# Designing a minibinder for the cation:proton antiporter regulatory subunit of Evansella clarkii

Target, the Evansella clarkii cation:proton antiporter regulatory subunit (possibly a single domain of it): MTDLPGVGKKVSFINGEEKLIVMIFHYTGKRELYFFEDYEDDDPIFTFKLSTEEANQLGAQFLGAALGPETGIDRERMKKIQKQAVVEWLDITKHSSFAGNSFGELNKLTPTGISILGIFRNDDFIASPDENSLLEIKDTLMLVGKRALVKEFIRSCEEVN

Starting minibinder: SDEIEELIKELVKNDPDLKEEYHVIKEVLAYIKKHGKDGEEQYKKLTEQFAQFVIKYKEDLNQ

Predicted starting complex, target first:
């Protein structure tokens, strides 16, 4: 298996003290955590690497072994989260509805409010691909947009015909 | 490119959610610089595309 170019799936979290955690879920199953003293900082103060098994053990502790559930997010906070901009990754597989299509064809299907920033291919990043460029199996698209829009777009692209 | 990065920093300065996403972009930019073929061109394009997104996104939020 060829490693992706140091990029996997990412989750970011800012706590109530304005400290940032960035989590990278590598396609290999490994996890990386980057800790920032301030969400405005450019560099982490600490990096923490986890195997898949270590991440599962840590996750289990967060879900219930140490603390009970917190109070839930109210409806207004949920609406705000749905409007937040997120960066997401979309893998192109043989089952993707747009596999083999041109970038221009996919771009026509992309709703207003979502941008396709580029393609990871063979350890390279291709920003703003030409509209005639073909999407290849094992490409990974980098998307940005409002969470609700991106989630729905990814779902539509991953449906088998 | 440096000018566009300073614009992005200013645009996301008071928006913690966008700042989280800008951090993701910076990780990709660092990767492009270290490993990418045609890395300077791809760096510039990604930076410009993200700036354009942020501008549009903030305009939409002000409506």
């Amino acid at each position: 298996m060829t490693d992706l170019p140091g990029v996997g799936k990412k989750v970011s979290f800012i706590n109530g003290e304005e400290k940032l955690i960035v989590m990278i879920f590598h396609y290999t199953g490994k996890r990386e955590l980057y800790f920032f003293e301030d969400y405005e900082d450019d560099d982490p103060i600490f990096t923490f690497k986890l195997s898949t098994e270590e991440a599962n053990q840590l996750g289990a502790q967060f879900l219930g072994a140490a603390l009970g559930p917190e109070t839930g997010i109210d409806r207004e906070r949920m609406k705000k989260i749905q409007k937040q901009a997120v960066v997401e990754w979309l893998d192109i597989t043989k089952h993707s509805s747009f596999a083999g299509n041109s970038f221009g064809e996919l771009n026509k299907l992309t709703p207003t409010g979502i941008s396709i920033l580029g393609i990871f291919r063979n350890d390279d990043f291709i920003a703003s691909p030409d509209e005639n460029s073909l999407l290849e199996i094992k490409d990974t698209l980098m998307l940005v947009g409002k969470r609700a829009l991106v989630k729905e777009f990814i779902r539509s692209c991953e449906e088998v015909n | 490119s440096d000018e566009i990065e300073e614009l992005i920093k200013e645009l996301v300065k008071n928006d913690p959610d966008l700042k989280e996403e800008y951090h993701v972009i910076k990780e990709v930019l660092a990767y492009i610089k270290k490993h990418g073929k045609d890395g300077e061109e791809q760096y510039k394009k990604l930076t410009e595309q993200f700036a354009q997104f942020v501008i549009k996104y903030k305009e939409d939020l002000n409506q």

All structures and binding effects described here were predicted by computation, and none was measured.

## The binder's helices and the target's Ala85 strand

The first variant was Lys19→His/Ile25→Tyr/Gln42→Ile/Tyr57→Leu. In the starting binder, Lys19 had no stable partner, Ile25 grazed the target, and Gln42 hydrogen-bonded to the backbone of target Ala127. Tyr57 lay against target Ala85 and Lys146 and bonded to the backbone of Lys83 and Ala85.

The variant ranked far lower, with no reliable binding pose. Isoleucine and leucine side chains cannot form hydrogen bonds, which may have mattered, but no single mutation could be blamed.

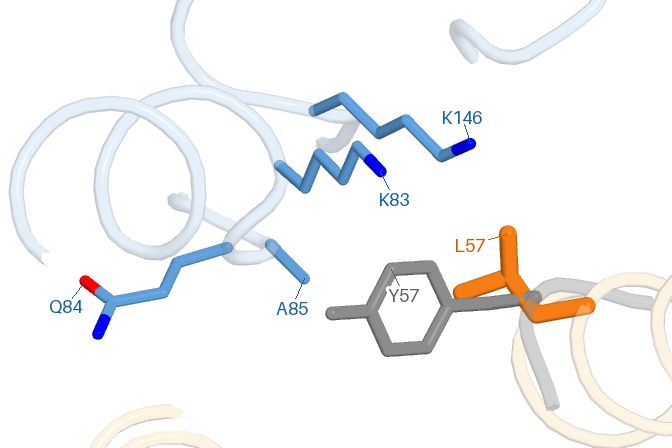
Tyr57→Leu overlaid on the parent's pose near target Lys83, Ala85 and Lys146, with the old side chain gray, the new one orange and target residues blue. Here and below, any dashes link polar atoms that lie close in one sampled model; only those that persist from model to model count as bonds in the text.

Next came Val24→Met/Lys37→Ser/Phe53→Pro. Val24 had rested on target Val87, the backbone of Lys37 had bonded to target Asp124, and Phe53 had covered target Ala85, Val144 and Gly145.

The combination was predicted to be very harmful, and no convincing complex emerged. Proline was a natural suspect, since it both removes the aromatic ring and tends to disrupt a helix.

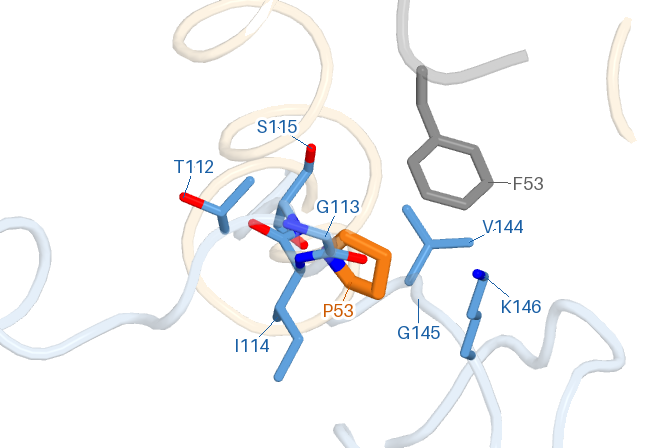
Phe53→Pro overlaid on the parent's pose near target Ser115, Val144 and Gly145.

Glu21→Ala was tested alone. The glutamate, in the binder's second helix, had lain along target Ala85, Val86 and Val87 and bonded to the Val87 backbone.

The modelled interaction got stronger, and this variant became the parent. Ala21 still touched Ala85 and Val86. Binder Asp17 exchanged its bond to target Gln84 for a backbone-to-backbone bond with Ala85, while Tyr57 lost its bond to Ala85. Burying a charge against a nonpolar strand is costly, so removing it may have been worth more than the lost bonds.

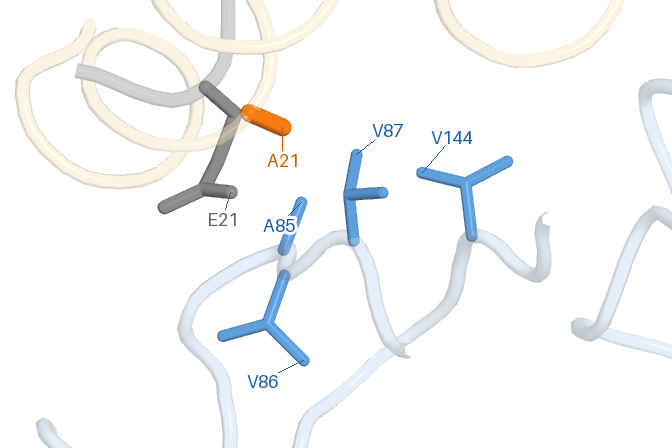
Glu21→Ala beside target Ala85, Val86 and Val87.

## The face around target Phe120 and the binder's outer surface

Asp17→Glu/His23→Asp/Val28→Ile/Gln42→Arg followed. Asp17 had contacted target Gln84 and Ala85, and His23 had no lasting contact. Val28 had sat against target Trp89, Phe120 and Met142, and Gln42 against target Ile126 and Ala127.

This variant ranked far below the parent. Glu17 kept the old contacts, but Ile28 no longer reached Phe120, and Arg42 left Ala127 to contact Phe125 and form a salt bridge with target Asp124. Either change might have unsettled the fit, and an attractive new salt bridge did not guarantee a better design.

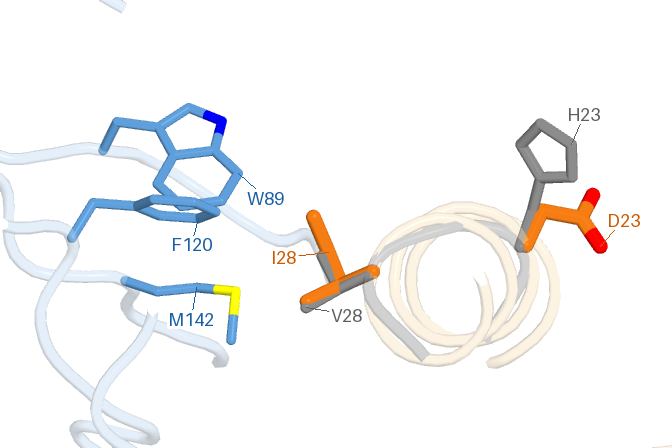
Val28→Ile and His23→Asp with target Trp89, Phe120 and Met142, the old binder overlaid on the new pose.

His23→Arg changed only that histidine, which had no regular partner on the target.

The modelled interaction got weaker. Arg23 found no partner either, but binder Asp17 and Ala21 lost contacts along the Ala85 strand, while Ile25 and Leu46 gained contact with target Met142. This suggested a small repositioning, whose cause the contacts did not reveal.

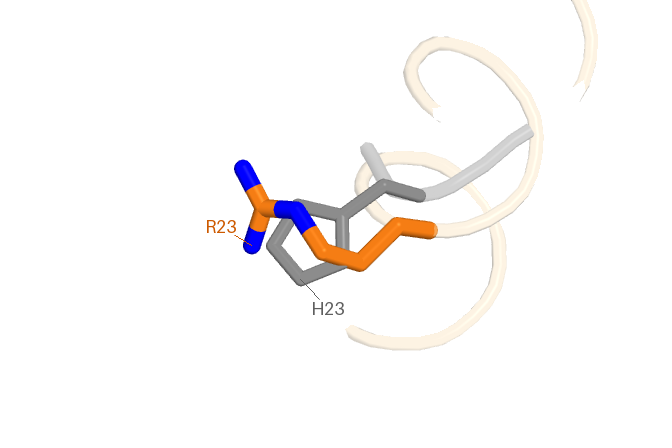
His23→Arg, with no target residue near enough to draw.

## Along the binder's second and third helices

Ile25→Asp/Tyr31→Asn/Gln42→Tyr/Phe53→Gln altered both helices. Ile25 had skimmed target Val87, Leu117 and Met142. Tyr31 had leaned on target Phe120 and Asp123, bonding to the latter's backbone. Gln42 had bonded to target Ala127, and Phe53 had covered the Val144 patch.

The set was predicted to be severely harmful, leaving no trustworthy pose. Replacing two interface rings with polar groups while placing a charge beside nonpolar residues probably cost too much hydrophobic packing.

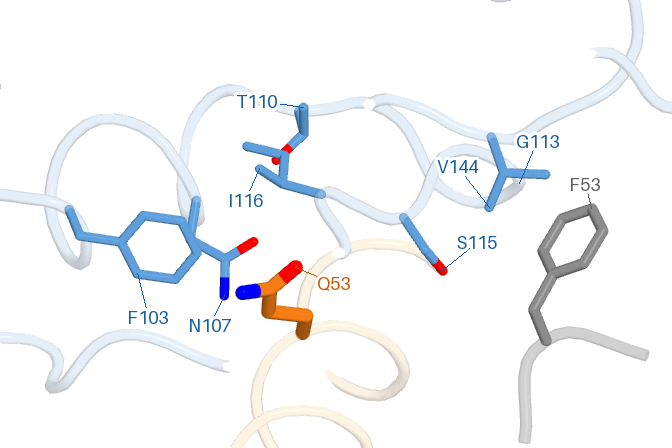
Phe53→Gln overlaid on the parent's pose near target Ser115, Ile116 and Val144.

Gln49→Lys replaced a third-helix glutamine that had touched and hydrogen-bonded to target Ser128.

It was predicted to be harmless but brought no gain, so the parent stayed. Lys49 lay against target Leu117 instead. Packing by the lysine's hydrocarbon stem perhaps offset the lost bond.

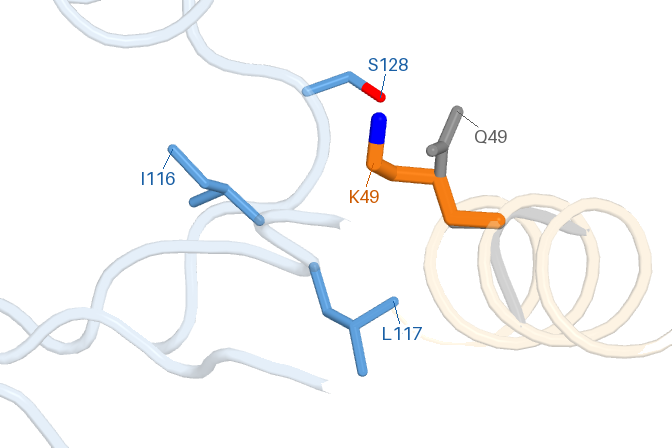
Gln49→Lys near target Ile116, Leu117 and Ser128, the old binder overlaid on the new pose.

Tyr22→Trp enlarged a second-helix residue that had made no persistent contact with the target.

The variant ranked lower. Trp22 also stayed clear of the target, yet Asp17 and Ala21 again lost contacts with the Ala85 strand, and Ile25 met target Met142. Any effect was presumably indirect, perhaps through the packing of the binder's own helices.

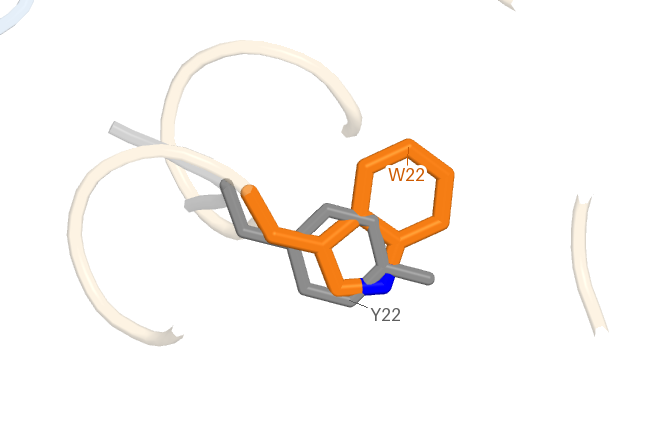
Tyr22→Trp, the old binder overlaid on the new pose, with no target residue in drawing range.

Ala21→Tyr put a large ring where the alanine had touched target Ala85 and Val86.

The modelled interaction got much weaker, and no dependable pose was found. Alanine had now outranked both glutamate and tyrosine here, suggesting that the helix ran too close to the target strand to accommodate bulk comfortably.

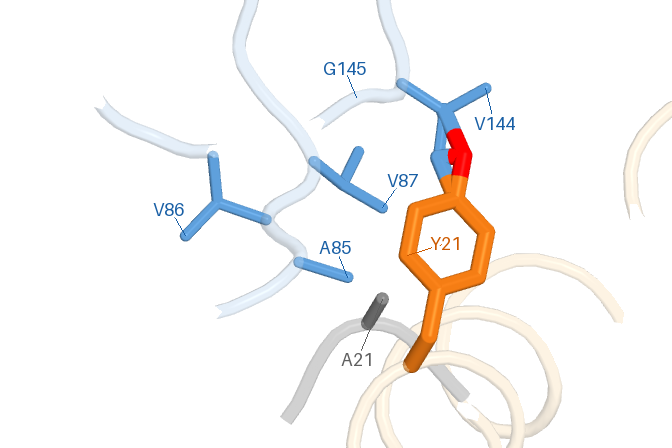
Ala21→Tyr beside target Ala85, Val86, Val87 and Val144.

In Lys37→Arg/Lys45→Arg/Phe53→Leu, each residue kept its chemical class. Lys37 had brushed target Asp124, Lys45 had rested on target Ala127, and Phe53 had spanned target Ala85, Val144 and Gly145.

The variant ranked far lower and lacked a credible pose. Branched leucine may cover that patch less well than a flat ring, although the arginines could also have contributed.

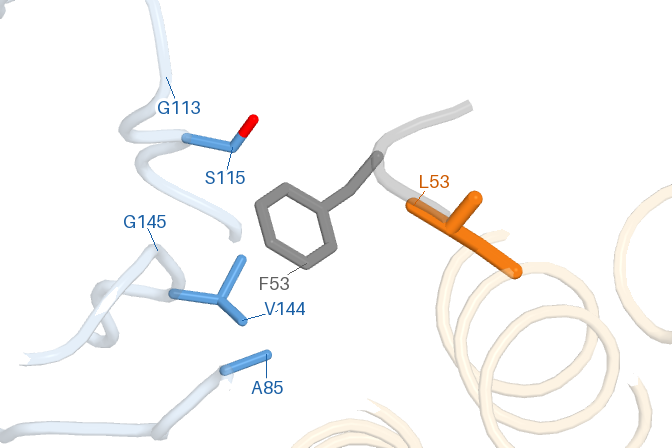
Phe53→Leu overlaid on the parent's pose near target Ala85, Val144 and Gly145.

## The target's backbone at Phe125 and Ala127

Asp17→Ser/Gln42→Asn/Lys56→Arg came next. Asp17 had touched target Gln84 and bonded to Ala85 through its backbone. Gln42 had packed against target Ile126 and bonded to the Ala127 backbone, and Lys56 had no settled partner.

Together they were predicted to be helpful, and all three passed into the new parent. Ser17 bonded to the Ala85 backbone, Asn42 to the backbone of both Phe125 and Ala127, and Arg56 to target Ser115. Binder Leu18 reached Ala85 and Tyr57 regained its bond there, while Ala21 lost its contacts with Ala85 and Val86. Short polar side chains plausibly suited these exposed backbone groups, but the credit could not be divided.

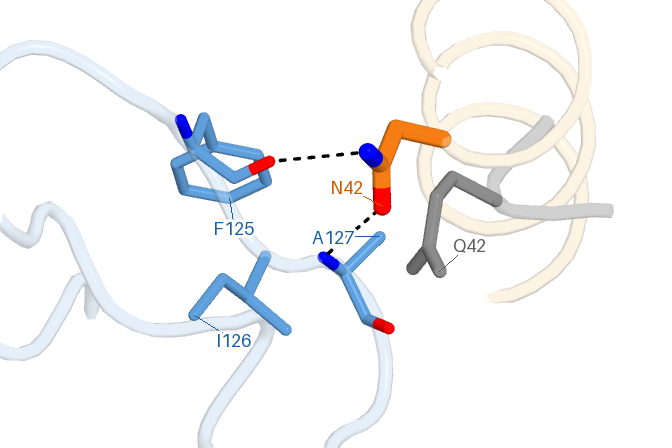
Gln42→Asn beside target Phe125, Ile126 and Ala127.

Asn42→Lys/Phe53→Glu/Asp60→Trp changed three third-helix residues. Asn42 had held the target's Phe125 and Ala127 backbone, Phe53 had covered the Val144 patch, and Asp60 had formed a salt bridge with target Lys146.

The variant fell far below the parent in rank, with no reliable pose. It gave up an amide, an aromatic ring and a charge pair at once, and any of these losses could have mattered.

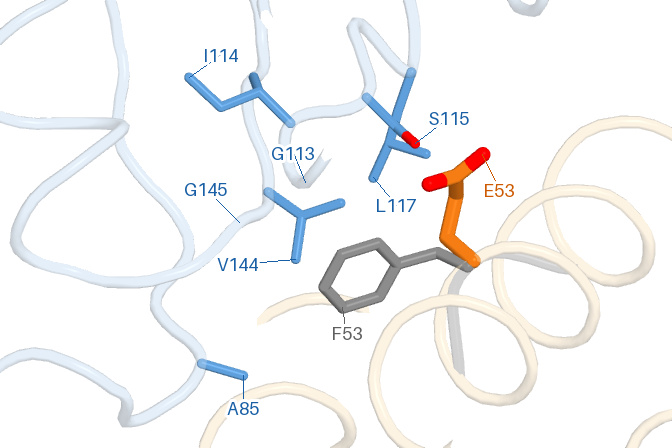
Phe53→Glu overlaid on the parent's pose near target Ala85, Leu117, Val144 and Gly145.

His23→Arg was then tried on the current parent, where the histidine still had no stable target contact.

This time it was predicted to be harmless, with no real change in rank, and the parent was kept. Arg23 again found no partner. The earlier penalty therefore seemed to depend on the surrounding sequence, for reasons the contacts left unexplained.

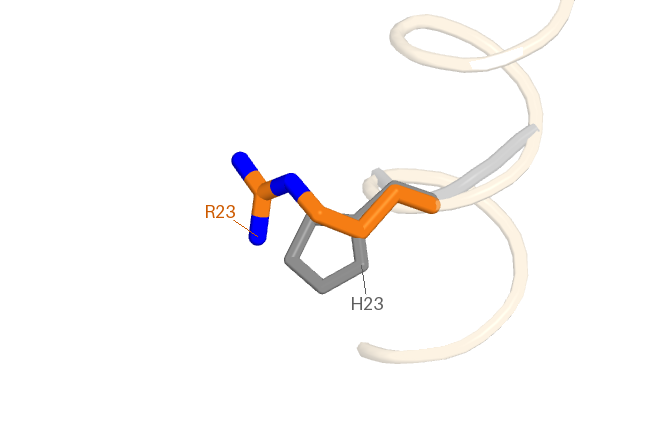
His23→Arg in the current parent, with no target residue close enough to show.

## The third helix beside target Leu117

His23→Arg/Gly39→Pro/Glu41→Lys/Gln49→Lys combined two familiar mutations with two new ones. His23, Gly39 and Glu41 had no consistent target contacts, and Gln49 now only skimmed target Leu117 and Ser128.

The modelled interaction got stronger, and this variant became the parent. Lys49 lay on Leu117 and bonded to the backbone of target Ile116 and Ala127. Binder Phe53 gained contact with target Ser115 as Arg56 lost its bond there, and the other three new residues stayed off the target.

Lysine's nonpolar stem and charged tip seemed to suit this spot, and proline near the start of a helix can stabilize it. However, Gln49→Lys alone had been neutral in an earlier parent, so the gain belonged to the combination.

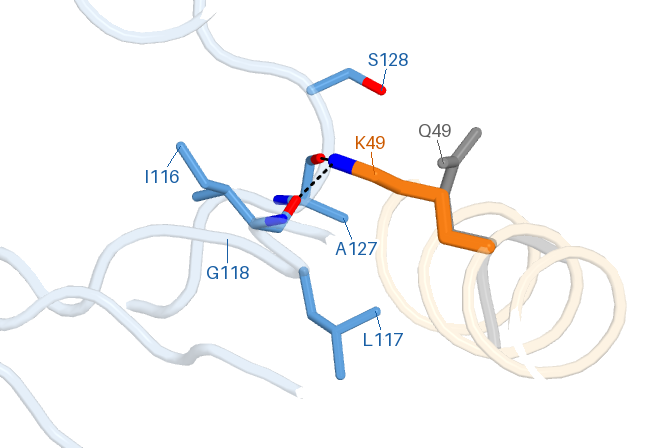
Gln49→Lys with target Ile116, Leu117, Ala127 and Ser128.

The next variant was Ile32→Leu/Lys45→His/Lys49→Val. Ile32 had touched target Phe125, Lys45 had lain on target Ala127 and Ser128, and Lys49 had bridged the target's Ile116 and Ala127 backbone.

It ranked lower. Leu32 added contact with target Phe120, and His45 bonded to the backbone of Leu117 and Ala127. Val49 kept the Leu117 packing but could not make lysine's bonds. Binder Tyr31 also lost its Phe120 contact and Asp123 bond, and Val28 lost Phe125. These losses apparently outweighed the gains.

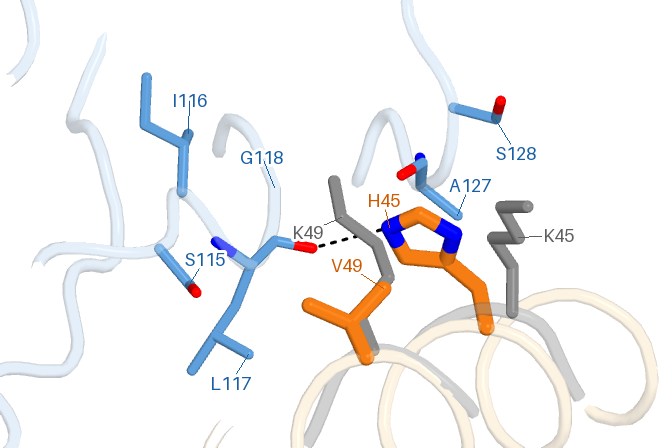
Lys45→His and Lys49→Val near target Ile116, Leu117, Ala127 and Ser128.

Leu7→Glu/Ile25→Val/Asn42→Asp touched all three helices. Leu7 had no steady partner, Ile25 had lightly met target Leu117 and Met142, and Asn42 had bonded to the target's Phe125 and Ala127 backbone.

The ranking was essentially unchanged, and the parent was retained. Glu7 stayed off the target and Val25 remained marginal. Asp42 kept the Ala127 bond, lost the Phe125 bond and sat near the like charge of target Asp124. A short polar residue thus seemed tolerable even when charged, unless the other mutations masked a cost.

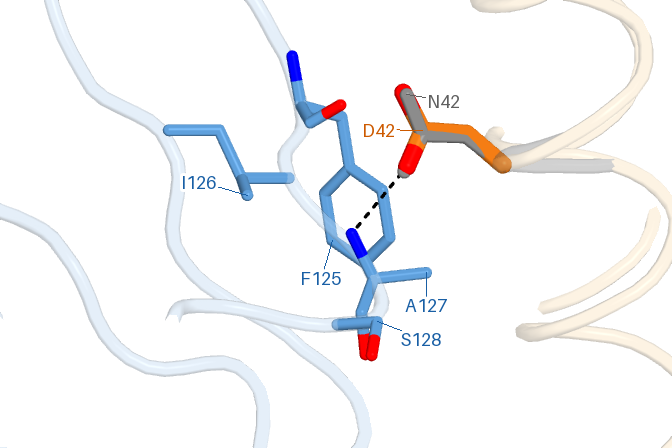
Asn42→Asp near target Phe125, Ile126 and Ala127, the old binder overlaid on the new pose.

## The binder's loop and the target's Val144 patch

Ala21→Lys/Ile32→Leu/Lys37→Arg/Phe53→Ile spanned the interface. Ala21 had grazed target Val87, Ile32 had touched target Phe125, and Lys37 had packed against and bonded to target Asp124. Phe53 had covered target Ala85, Ser115, Val144 and Gly145.

The set was predicted to be very harmful, and no convincing pose remained. A long side chain at position 21 and the missing ring at 53 were both plausible causes.

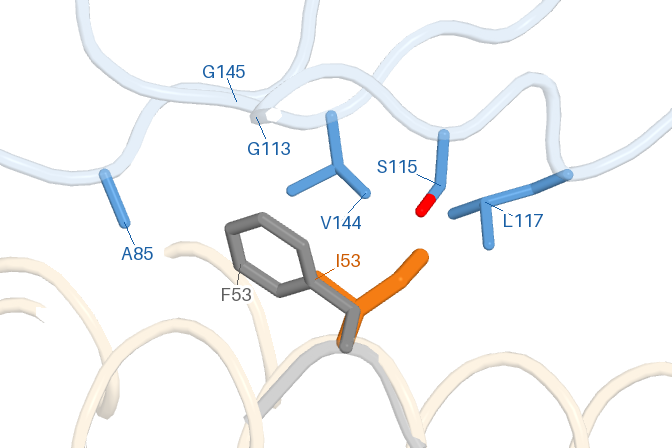
Phe53→Ile overlaid on the parent's pose near target Ala85, Ser115, Val144 and Gly145.

Gly36→Leu/Lys37→Arg/Phe53→Met changed the loop and third helix. Gly36 had only brushed target Asp124, Lys37 had bonded to it through its backbone, and Phe53 had filled the Val144 patch.

This variant ranked far lower, without a trustworthy pose. Methionine may have been a poor substitute for the ring, or the loop may have needed glycine's flexibility.

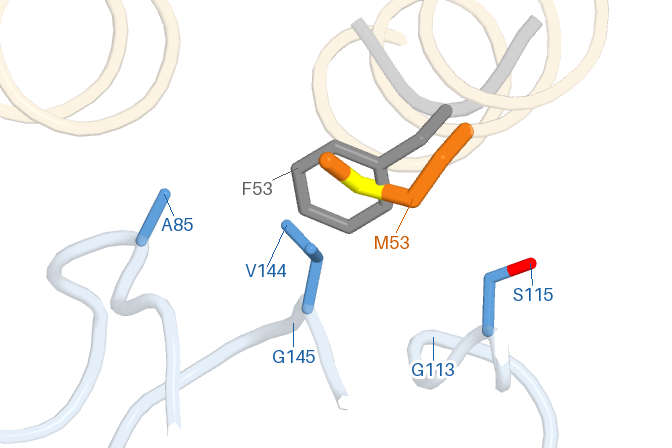
Phe53→Met beside target Ala85, Ser115, Val144 and Gly145.

## What the target asks of a binder

The best design carried Asp17→Ser/Glu21→Ala/His23→Arg/Gly39→Pro/Glu41→Lys/Gln42→Asn/Gln49→Lys/Lys56→Arg. It ranked far above the starting binder and had a confidently predicted interface.

Its sequence: SDEIEELIKELVKNDPSLKEAYRVIKEVLAYIKKHGKDPEKNYKKLTEKFAQFVIRYKEDLNQ

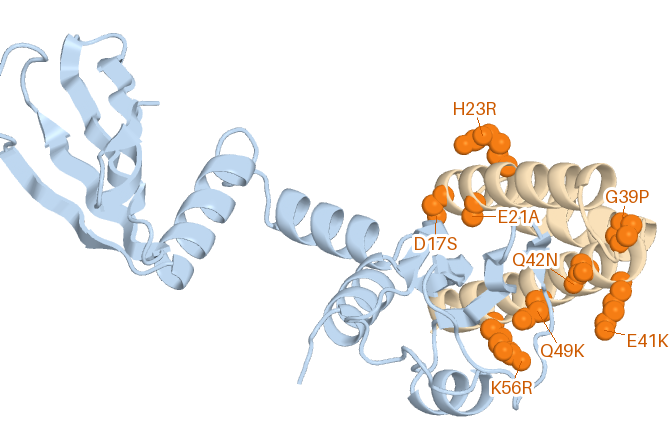
The final complex, with the target pale blue, the binder pale orange and side chains that differ from the start as orange spheres.

The predictions favored a nonpolar center. Binder Val24, Val28, Ile32 and Leu46, together with the ring of Tyr31, covered the target surface formed by Val87, Trp89, Leu117, Phe120, Phe125 and Met142. Binder Phe53 lay over target Ala85, Ser115, Val144 and Gly145. Every variant that replaced it lost a reliable pose, which argued for keeping the ring, although it was never mutated alone.

Around that center, the favored design reached the target's backbone with polar groups. It had short side chains at binder positions 17 and 42, facing target Ala85 and Phe125/Ala127, and a long lysine at 49 reaching Ile116 and Ala127. Tyrosines at 31 and 57 combined packing with hydrogen bonds, the Lys37 backbone held target Asp124, and Asp60 paired with target Lys146.

The clearest single-position preference was for a small residue at binder position 21. The predictions argued against bulk or charge there, against stripping aromatic rings from the interface, and against assuming that positions off the interface, such as 22 and 23, could be changed freely.